# Mutating an antibody Fv against SdhE

SdhE is a small bacterial assembly factor that helps attach FAD to succinate dehydrogenase. The site considered here combined helical surfaces, bearing both hydrophobic and acidic side chains, with a short arginine-containing loop.

Target sequence: MSRFHNSYYKVLDLTDLKKKTLWQCRRGLWELDAILTPFVENHFQNLDINQQNLLIKLLSYEDIDIFDILVTKKQVDLDNEMTKLVNLILSKHLETTKESI

Starting Fv: VH: EVQLLESGGGLVQPGGSLRLSCAASGFTVSDYFMSWVRQAPGKGLELVSDISRERPRPATYYSDSVKDRFTISRDDSKNTLYLQMNSLRAEDTAVYYCTVSIDGYLAYWGQGTLVTVSS VL: DIQLTQSPSSLSASVGDRVTITCRASQSVDLVGFKSLHWYQQKPGKAPKLLIYRISTLQSGVPSRFSGSGSGTDFTLTISSLQPEDFATYYCQHSYLSIPTFGGGTKVEIK

Here is the predicted structure of the unmutated complex.
Amino acid sequence: MSRFHNSYYKVLDLTDLKKKTLWQCRRGLWELDAILTPFVENHFQNLDINQQNLLIKLLSYEDIDIFDILVTKKQVDLDNEMTKLVNLILSKHLETTKESI
Amino acid sequence: EVQLLESGGGLVQPGGSLRLSCAASGFTVSDYFMSWVRQAPGKGLELVSDISRERPRPATYYSDSVKDRFTISRDDSKNTLYLQMNSLRAEDTAVYYCTVSIDGYLAYWGQGTLVTVSS
Amino acid sequence: DIQLTQSPSSLSASVGDRVTITCRASQSVDLVGFKSLHWYQQKPGKAPKLLIYRISTLQSGVPSRFSGSGSGTDFTLTISSLQPEDFATYYCQHSYLSIPTFGGGTKVEIK
Repeated sequence: MSRFHNSYYKVLDLTDLKKKTLWQCRRGLWELDAILTPFVENHFQNLDINQQNLLIKLLSYEDIDIFDILVTKKQVDLDNEMTKLVNLILSKHLETTKESI
Repeated sequence: EVQLLESGGGLVQPGGSLRLSCAASGFTVSDYFMSWVRQAPGKGLELVSDISRERPRPATYYSDSVKDRFTISRDDSKNTLYLQMNSLRAEDTAVYYCTVSIDGYLAYWGQGTLVTVSS
Repeated sequence: DIQLTQSPSSLSASVGDRVTITCRASQSVDLVGFKSLHWYQQKPGKAPKLLIYRISTLQSGVPSRFSGSGSGTDFTLTISSLQPEDFATYYCQHSYLSIPTFGGGTKVEIK
């Protein structure tokens, strides 16, 4: 067994997964960054494993597709569980919009 | 104390090139959206180019007037933003400002550097 | 694309006057709770500086005589009692898809 291989997998514990996910929230559109980064910073640890996996899947989309999901268009052909996650992200964003500097 | 110090402006002939630099202090350039904004003499403000926070896939934007001629970049080791300007035209004559964006507003501005494109 | 139209393009007023500058967007700037309309002051020969962000929040160090308001497509910057140091050009700004766009500016001259 390779010690290098085992050390890599240990780096991906929950704290490391949050850091990796937070890095993926850095987008090419400021609107997405402003919605996603605070959500992961403040709420990632409160998500169950299915929601964490759905978030990682959402972050794999292209910026313009995420923008159409979160910002401009509510009617995207999303499954039920992704829709629930999107609604949670938006609700948390709306709670914070008046406090940001 | 955020500071942005532009340099590299000057007089250049049409078709020439310049590279503008914006040395930053008080923050890390890779953590912020940054922009170049220009102002032609007696005119208003116009976005030139924008660059996203670092990683995983940095994004750039260019206004149509400069697309394919200008390149925005940054060097994280020098904490510096750049604007490479090629194929310069008379209408590129302006003061060029380096800016830091927070949630879409331009919170900090440098002093500007003048670029004059004249034969 | 969202275009910003400022009016008036210039005005002349006396010290102590109440001054109002308007900025109109070609379509609503209110997306998902973003208050993406901001104001800048630029004095001759100087860089612009942030005055008001998110429609109505004053930047640190900005005097309380400045205020911003509005929603949807119509926004105003108000100076409640104009001072000699308020001689400047004022710009509104909006960002969409990470692209800041600016109004044409309003030049304020003190009589």

Heavy- and light-chain residues carry the prefixes H: and L:, and target residues have none. Numbering is sequential along each chain and follows no antibody scheme. Every structure and binding effect below was computed, and none was measured.

## Step 1: S to V at position H:30

H:S30, in CDR-H1, made a backbone hydrogen bond to R26. With valine, predicted binding came out weaker than for the starting design, which was retained. The variant could not be placed reliably, though a branched, nonpolar side chain may have been ill suited to this charged neighborhood.

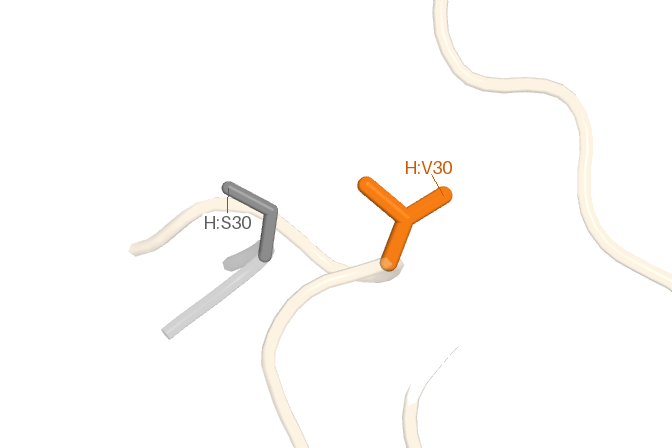
S to V at H:30, with the old side chain gray and the new one orange; target residues, blue elsewhere, are too distant to appear. In every panel, a dashed line is a polar contact in that particular model; a bond that most other predictions lack is treated as absent in the text.

## Step 2: D to Y at position H:103, L to T at position L:97

H:D103, in CDR-H3, lay against W30, while L:L97, in CDR-L3, touched F67 and made a backbone hydrogen bond to E31. The pair greatly weakened predicted affinity and was set aside. No dependable structure emerged to explain the loss or apportion it between the mutations.

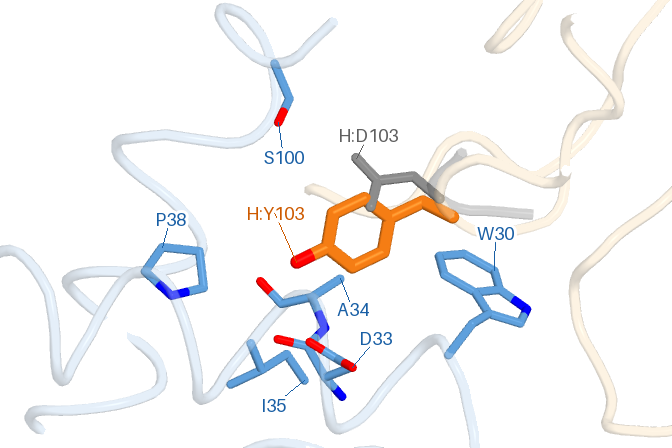
D to Y at H:103, overlaid on the earlier design's pose near W30, D33 and A34.

## Step 3: S to T at position L:98

L:S98, in CDR-L3, touched L29 and formed backbone-mediated hydrogen bonds with W30 and E31. The model estimated that threonine diminished binding, so serine stayed. The new geometry was uncertain, but an extra methyl group may have crowded this close approach to the target's main chain.

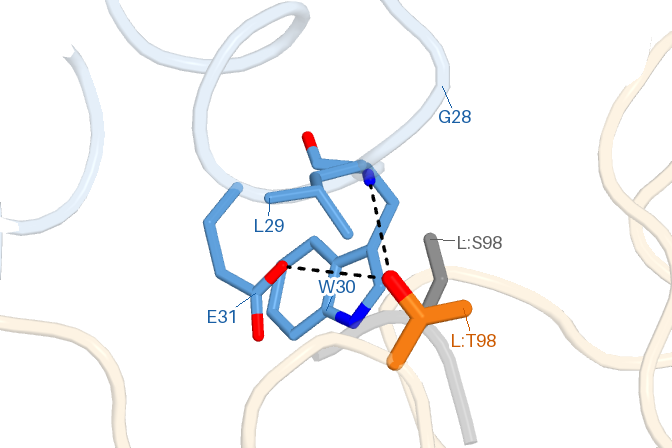
S to T at L:98, beside G28, L29, W30 and E31.

## Step 4: S to D at position H:30

H:S30, with its backbone hydrogen bond to R26, was now replaced by aspartate. Predicted binding came out stronger, and this became the best design so far.

The backbone bond persisted, while L:S98 lost its contacts with L29 and E31. The contacts did not explain the gain. Longer-range attraction to R26 and R27 was plausible, and would fit the preference for aspartate over both serine and valine.

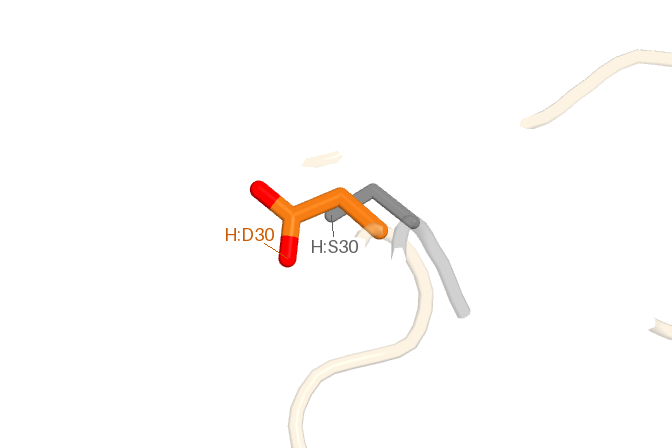
S to D at H:30, with no target residue near enough to draw.

## Step 5: S to N at position H:52

H:S52, in CDR-H2, only grazed R27 and G28. Asparagine lowered the computed affinity and was not kept.

It lay against G28 and hydrogen-bonded to its backbone. Among other shifts, however, H:E54 lost its bond to R26 and approached the like-charged D63, and H:F33 left D33. The larger side chain probably gained its bond at its neighbors' expense.

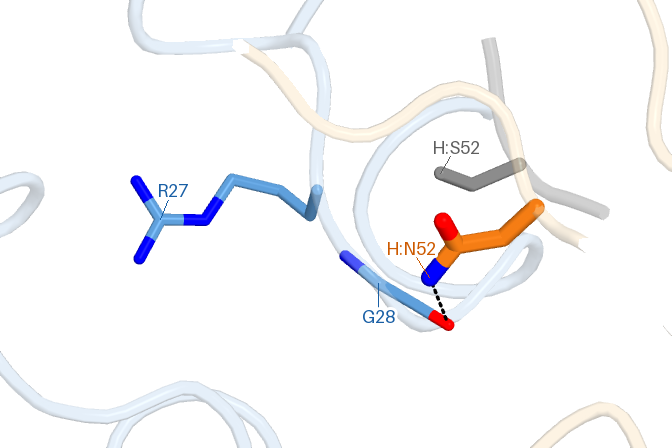
S to N at H:52, beside R27 and G28.

## Step 6: K to R at position L:35

L:K35, in CDR-L1, had no persistent contact with the target. The model estimated that arginine boosted binding, and the mutation was carried forward. Arginine formed no lasting contact either, so the contacts left this gain unexplained.

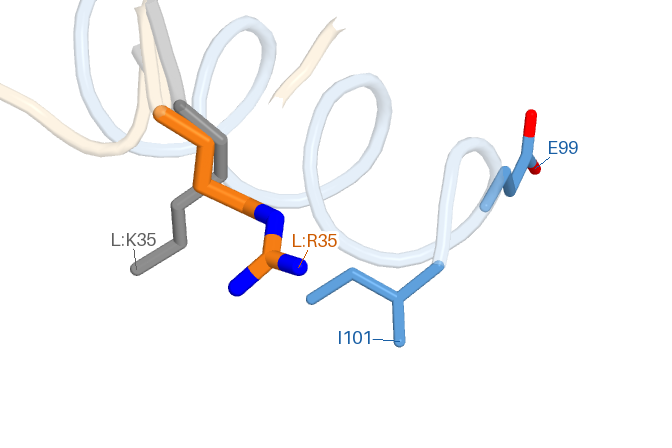
K to R at L:35, with E99 and I101.

## Step 7: F to Y at position H:33, E to Y at position H:54

H:F33, in CDR-H1, rested on G28, L29, W30 and D33, and H:E54, in CDR-H2, made a backbone hydrogen bond to R26. With both tyrosines, modelled binding came out weaker than for the best design so far, and neither was kept.

H:Y33 hydrogen-bonded to the backbone of R27 and L29 but no longer rested on G28, while H:Y54 kept the R26 bond and reached W23. Elsewhere, L:S36 left W30 and L:S98 lost a bond to G28. The new bonds may not have repaid the cost of stripping water from polar groups, although neither mutation was tested alone.

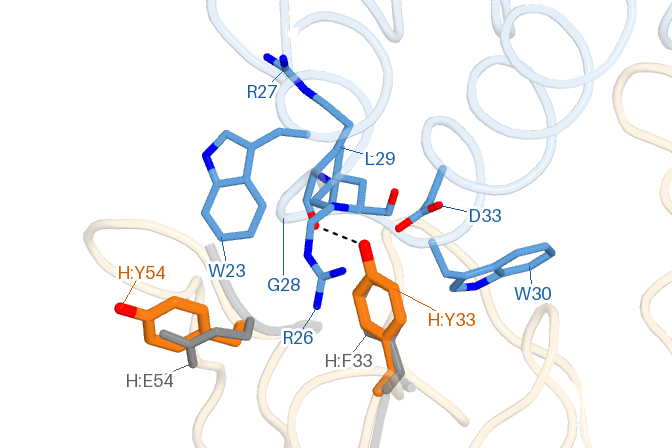
F to Y at H:33 and E to Y at H:54, with W23, R26 through W30, and D33.

## Step 8: S to A at position L:95, L to T at position L:97

In CDR-L3, L:S95 met W30 through packing and a backbone hydrogen bond. L:L97 touched L29 and F67 and made its backbone bond to E31. The pair improved predicted affinity, and both mutations were adopted.

L:A95 only brushed W30 and E31, and L:T97 preserved leucine's contacts. Smaller side chains may have let the loop settle more comfortably, but no added interaction accounted for the gain, and neither mutation could be credited separately.

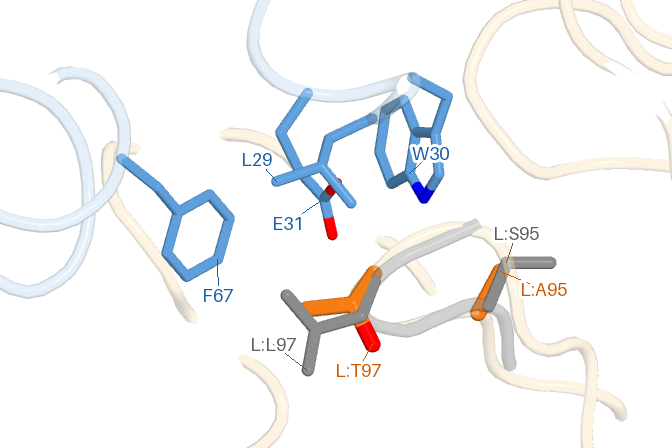
S to A at L:95 and L to T at L:97, with L29, W30, E31 and F67.

## Step 9: D to Y at position H:103, P to F at position L:100

H:D103 lay against W30, whereas L:P100, in CDR-L3, had no stable target contact. The model estimated that the two mutations strengthened binding, and both entered the best design so far.

H:Y103 spread across W30, D33 and A34 and hydrogen-bonded to D33, while L:F100 did not engage the target. Among other changes, L:R35 reached I101 and L:T97 gained a backbone bond to W30. Tyrosine plausibly suited this patch by covering the tryptophan and offering D33 a donor in place of a like charge. Yet tyrosine here and L:T97 had together fared very poorly in step 2, so any benefit apparently depended on the other mutations now present.

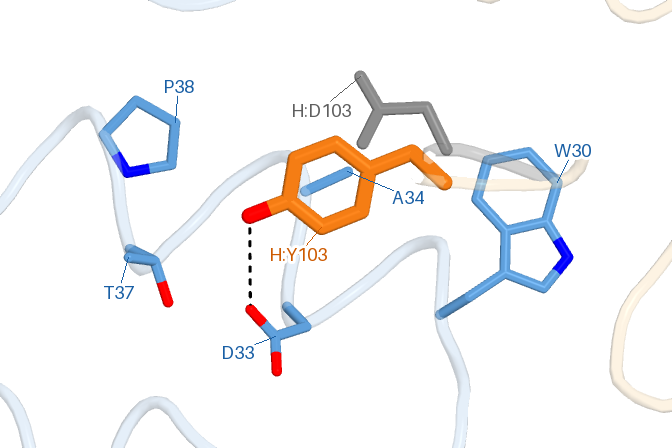
D to Y at H:103, with W30, D33, A34, T37 and P38.

## Step 10: R to K at position L:35, Y to F at position L:96

L:R35 touched I101, and L:Y96, in CDR-L3, leaned on F67. With lysine and phenylalanine, predicted binding came out about equal to that of the best design so far, which stood.

L:K35 hydrogen-bonded to the backbone of the target's T97, and L:F96 stayed against F67. One contact may have substituted for another, so arginine's earlier advantage seemed to depend on context.

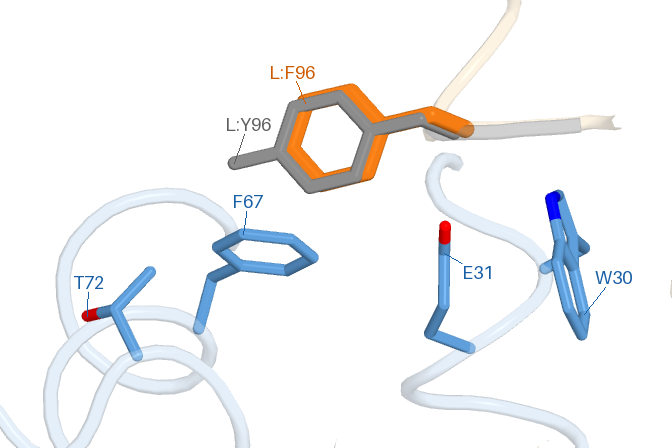
Y to F at L:96, with W30, E31, F67 and T72.

## Step 11: F to L at position H:33, R to S at position H:53

H:F33 covered G28, W30 and D33. H:R53, in CDR-H2, formed a salt bridge with D33 and lay along R26 despite their like charges. The double mutation sharply weakened predicted affinity and was discarded. No reliable complex was obtained, but removing a ring and a salt bridge together probably undermined the grip around D33.

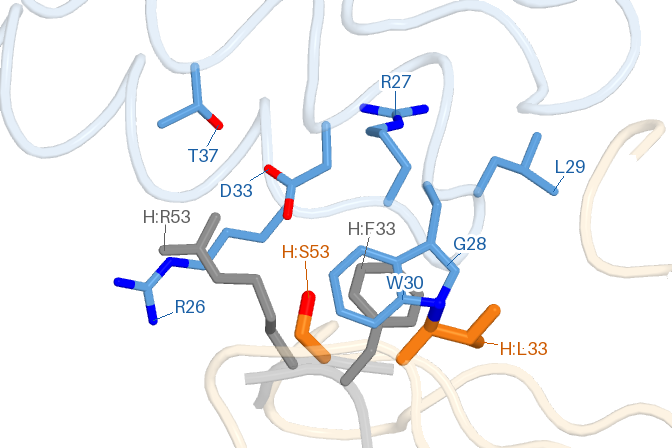
F to L at H:33 and R to S at H:53, with R26 through W30, D33 and T37.

## Step 12: F to T at position H:33, R to H at position H:55

H:F33 again began against G28, W30 and D33. H:R55, in CDR-H2, lay against R26 and R27 and hydrogen-bonded to the backbone of R26. The model estimated that the pair reduced binding, and it was dropped.

H:T33 had no lasting contact, H:H55 touched W23 instead of the arginines, and H:D30 and H:E54 lost their bonds to R26. Either shorter side chain could have loosened the hold on the target's loop.

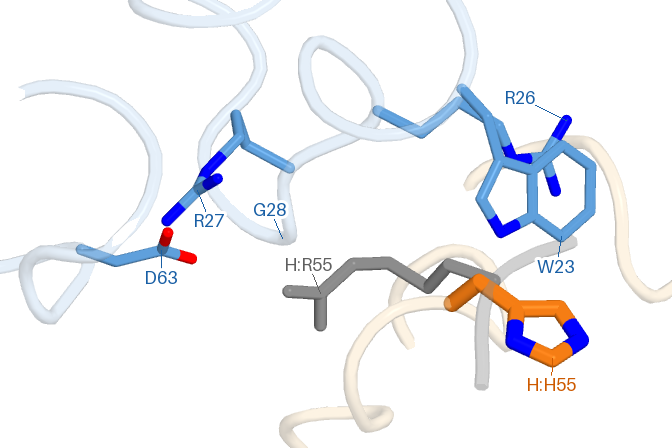
R to H at H:55, with W23, R26, R27, G28 and D63.

## Step 13: G to L at position H:104

H:G104, in CDR-H3, made only glancing contact with W30. With leucine, computed binding came out weaker, so glycine remained.

Leucine pressed on W30 and E31, and some hydrogen bonds appeared elsewhere. However, L:F34 left W30, H:F33 left G28 and L:T97 left L29. The added bulk seemingly displaced established packing, and the loop may also have needed glycine's flexibility.

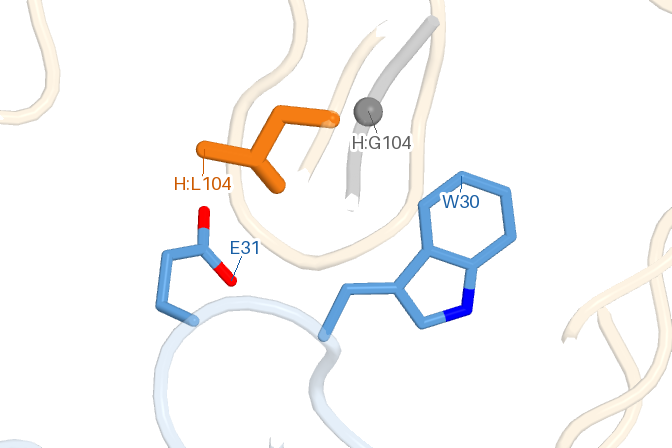
G to L at H:104, beside W30 and E31.

## Step 14: Y to F at position L:96

L:Y96, which rested on F67, was now mutated alone. This left predicted affinity essentially as it was, and tyrosine was retained.

Phenylalanine kept the F67 contact, suggesting that the hydroxyl was dispensable. Elsewhere, H:Y103 lost its hold on D33 while H:R53 gained a hydrogen bond to T37.

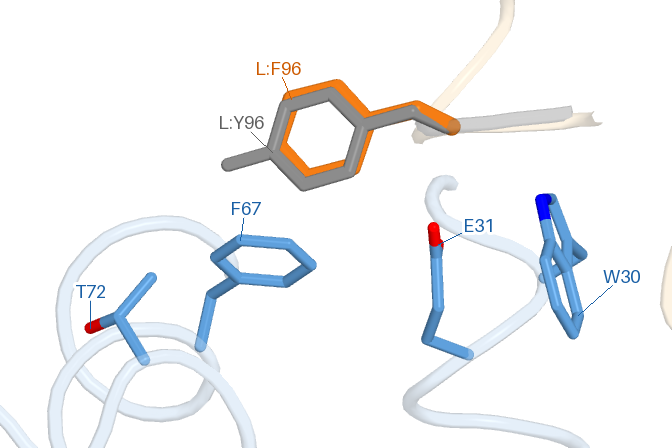
Y to F at L:96, shown near W30, E31, F67 and T72.

## Step 15: Q to E at position L:59

L:Q59, in CDR-L2, made no sustained contact with the target. The model estimated that glutamate did not appreciably change binding, and it was not adopted. It too stayed off the target, probably too far away for its charge to matter.

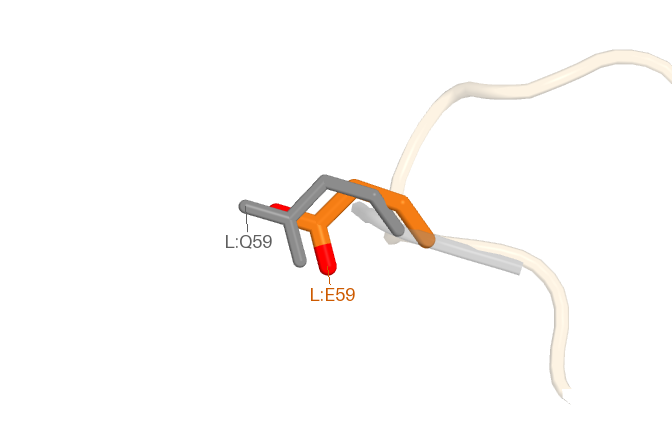
Q to E at L:59, with no target residue within drawing range.

## Step 16: G to F at position L:33

L:G33, in CDR-L1, skimmed the target's L94 and T97. With phenylalanine, predicted binding came out weaker than for the best design so far, which kept its glycine.

The ring settled on the target's L90, H93 and L94, but L:F34 exchanged A34 for V71 and H:Y103 lost its hydrogen bond to D33. Packing gained at the rim may have disturbed the fit at the center.

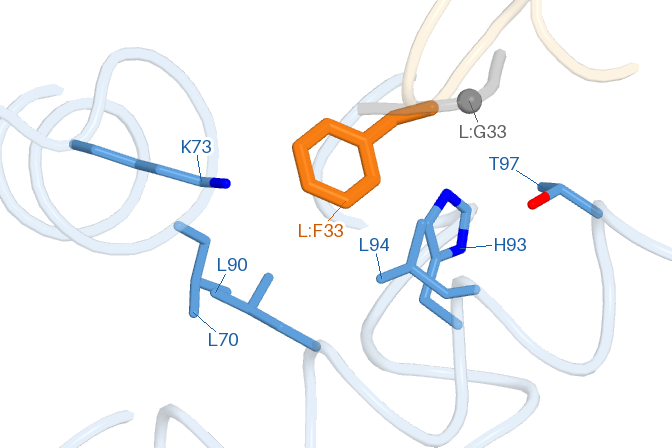
G to F at L:33, with target residues including L90, H93, L94 and T97.

## Step 17: R to L at position H:53, R to K at position L:35

H:R53 paired with D33 and lay along R26, while L:R35 touched I101. These mutations weakened modelled affinity and were rejected.

H:L53 kept only the R26 contact, L:K35 grazed the target's T97 and S100, and H:P56 left W23. Since lysine had been tolerated in step 10, the missing salt bridge was the likelier cause, though it was not isolated.

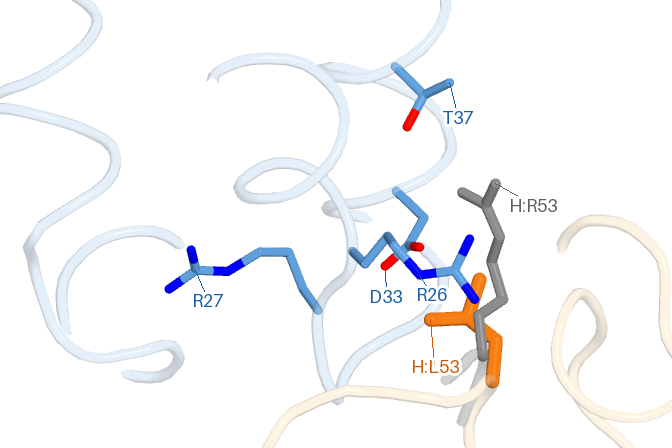
R to L at H:53, with R26, R27, D33 and T37.

## Step 18: F to L at position H:33

H:F33, seated on G28, W30 and D33, was this time changed alone. The model estimated that leucine diminished binding, and phenylalanine stayed.

Leucine scarcely reached W30, H:R53 no longer packed against D33, and H:Y103 lost its bond to that residue. Hydrophobicity alone appeared insufficient: the flat ring probably both filled this space and supported its neighbors.

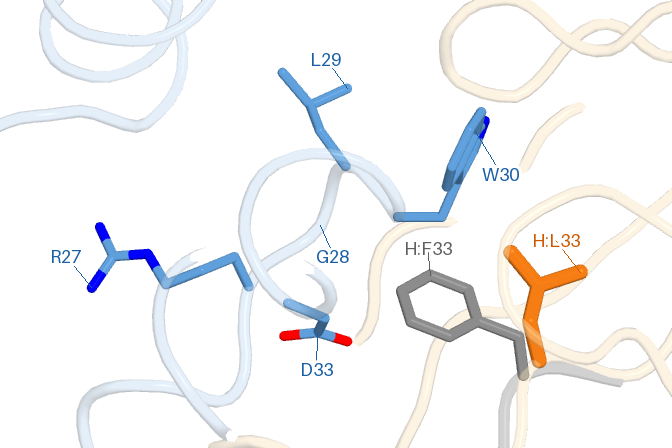
F to L at H:33, with R27, G28, L29, W30 and D33.

## The resulting design

The best design overall came from step 9: VH: EVQLLESGGGLVQPGGSLRLSCAASGFTVDDYFMSWVRQAPGKGLELVSDISRERPRPATYYSDSVKDRFTISRDDSKNTLYLQMNSLRAEDTAVYYCTVSIYGYLAYWGQGTLVTVSS VL: DIQLTQSPSSLSASVGDRVTITCRASQSVDLVGFRSLHWYQQKPGKAPKLLIYRISTLQSGVPSRFSGSGSGTDFTLTISSLQPEDFATYYCQHAYTSIFTFGGGTKVEIK

It carried H:D30, H:Y103, L:R35, L:A95, L:T97 and L:F100. Its predicted binding was far stronger than that of the starting Fv, and its interface was modelled with confidence.

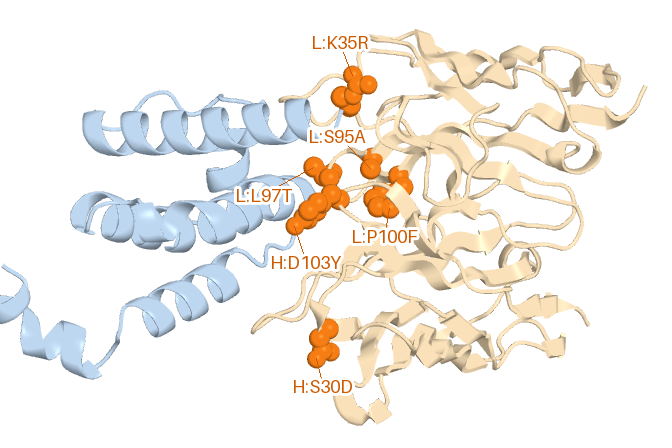
The whole final complex, with SdhE pale blue, the Fv pale orange and the mutated side chains as orange spheres.

## What SdhE wanted from a binder

The predictions favored an aromatic enclosure around W30, formed by H:F33, H:Y103 and L:F34, together with a salt bridge from H:R53 to D33. Phenylalanine at H:33 had the firmest support, since every variant replacing it had weaker predicted binding. Tyrosine at H:103 was favored only in company with other mutations.

Near R26, the predictions favored aspartate at H:30, beside the salt bridge from H:D31 and the backbone bonds of CDR-H2. On the light-chain side, they accepted either tyrosine or phenylalanine at L:96 against F67, preferred the compact pair L:A95 and L:T97, and rated arginine at L:35 at least as highly as lysine.

They disfavored valine at H:30, variants lacking H:R53, and extra bulk at H:S52, H:G104, L:G33 and L:S98. Larger side chains at those small positions often made new contacts, but predicted binding fell as established ones were lost.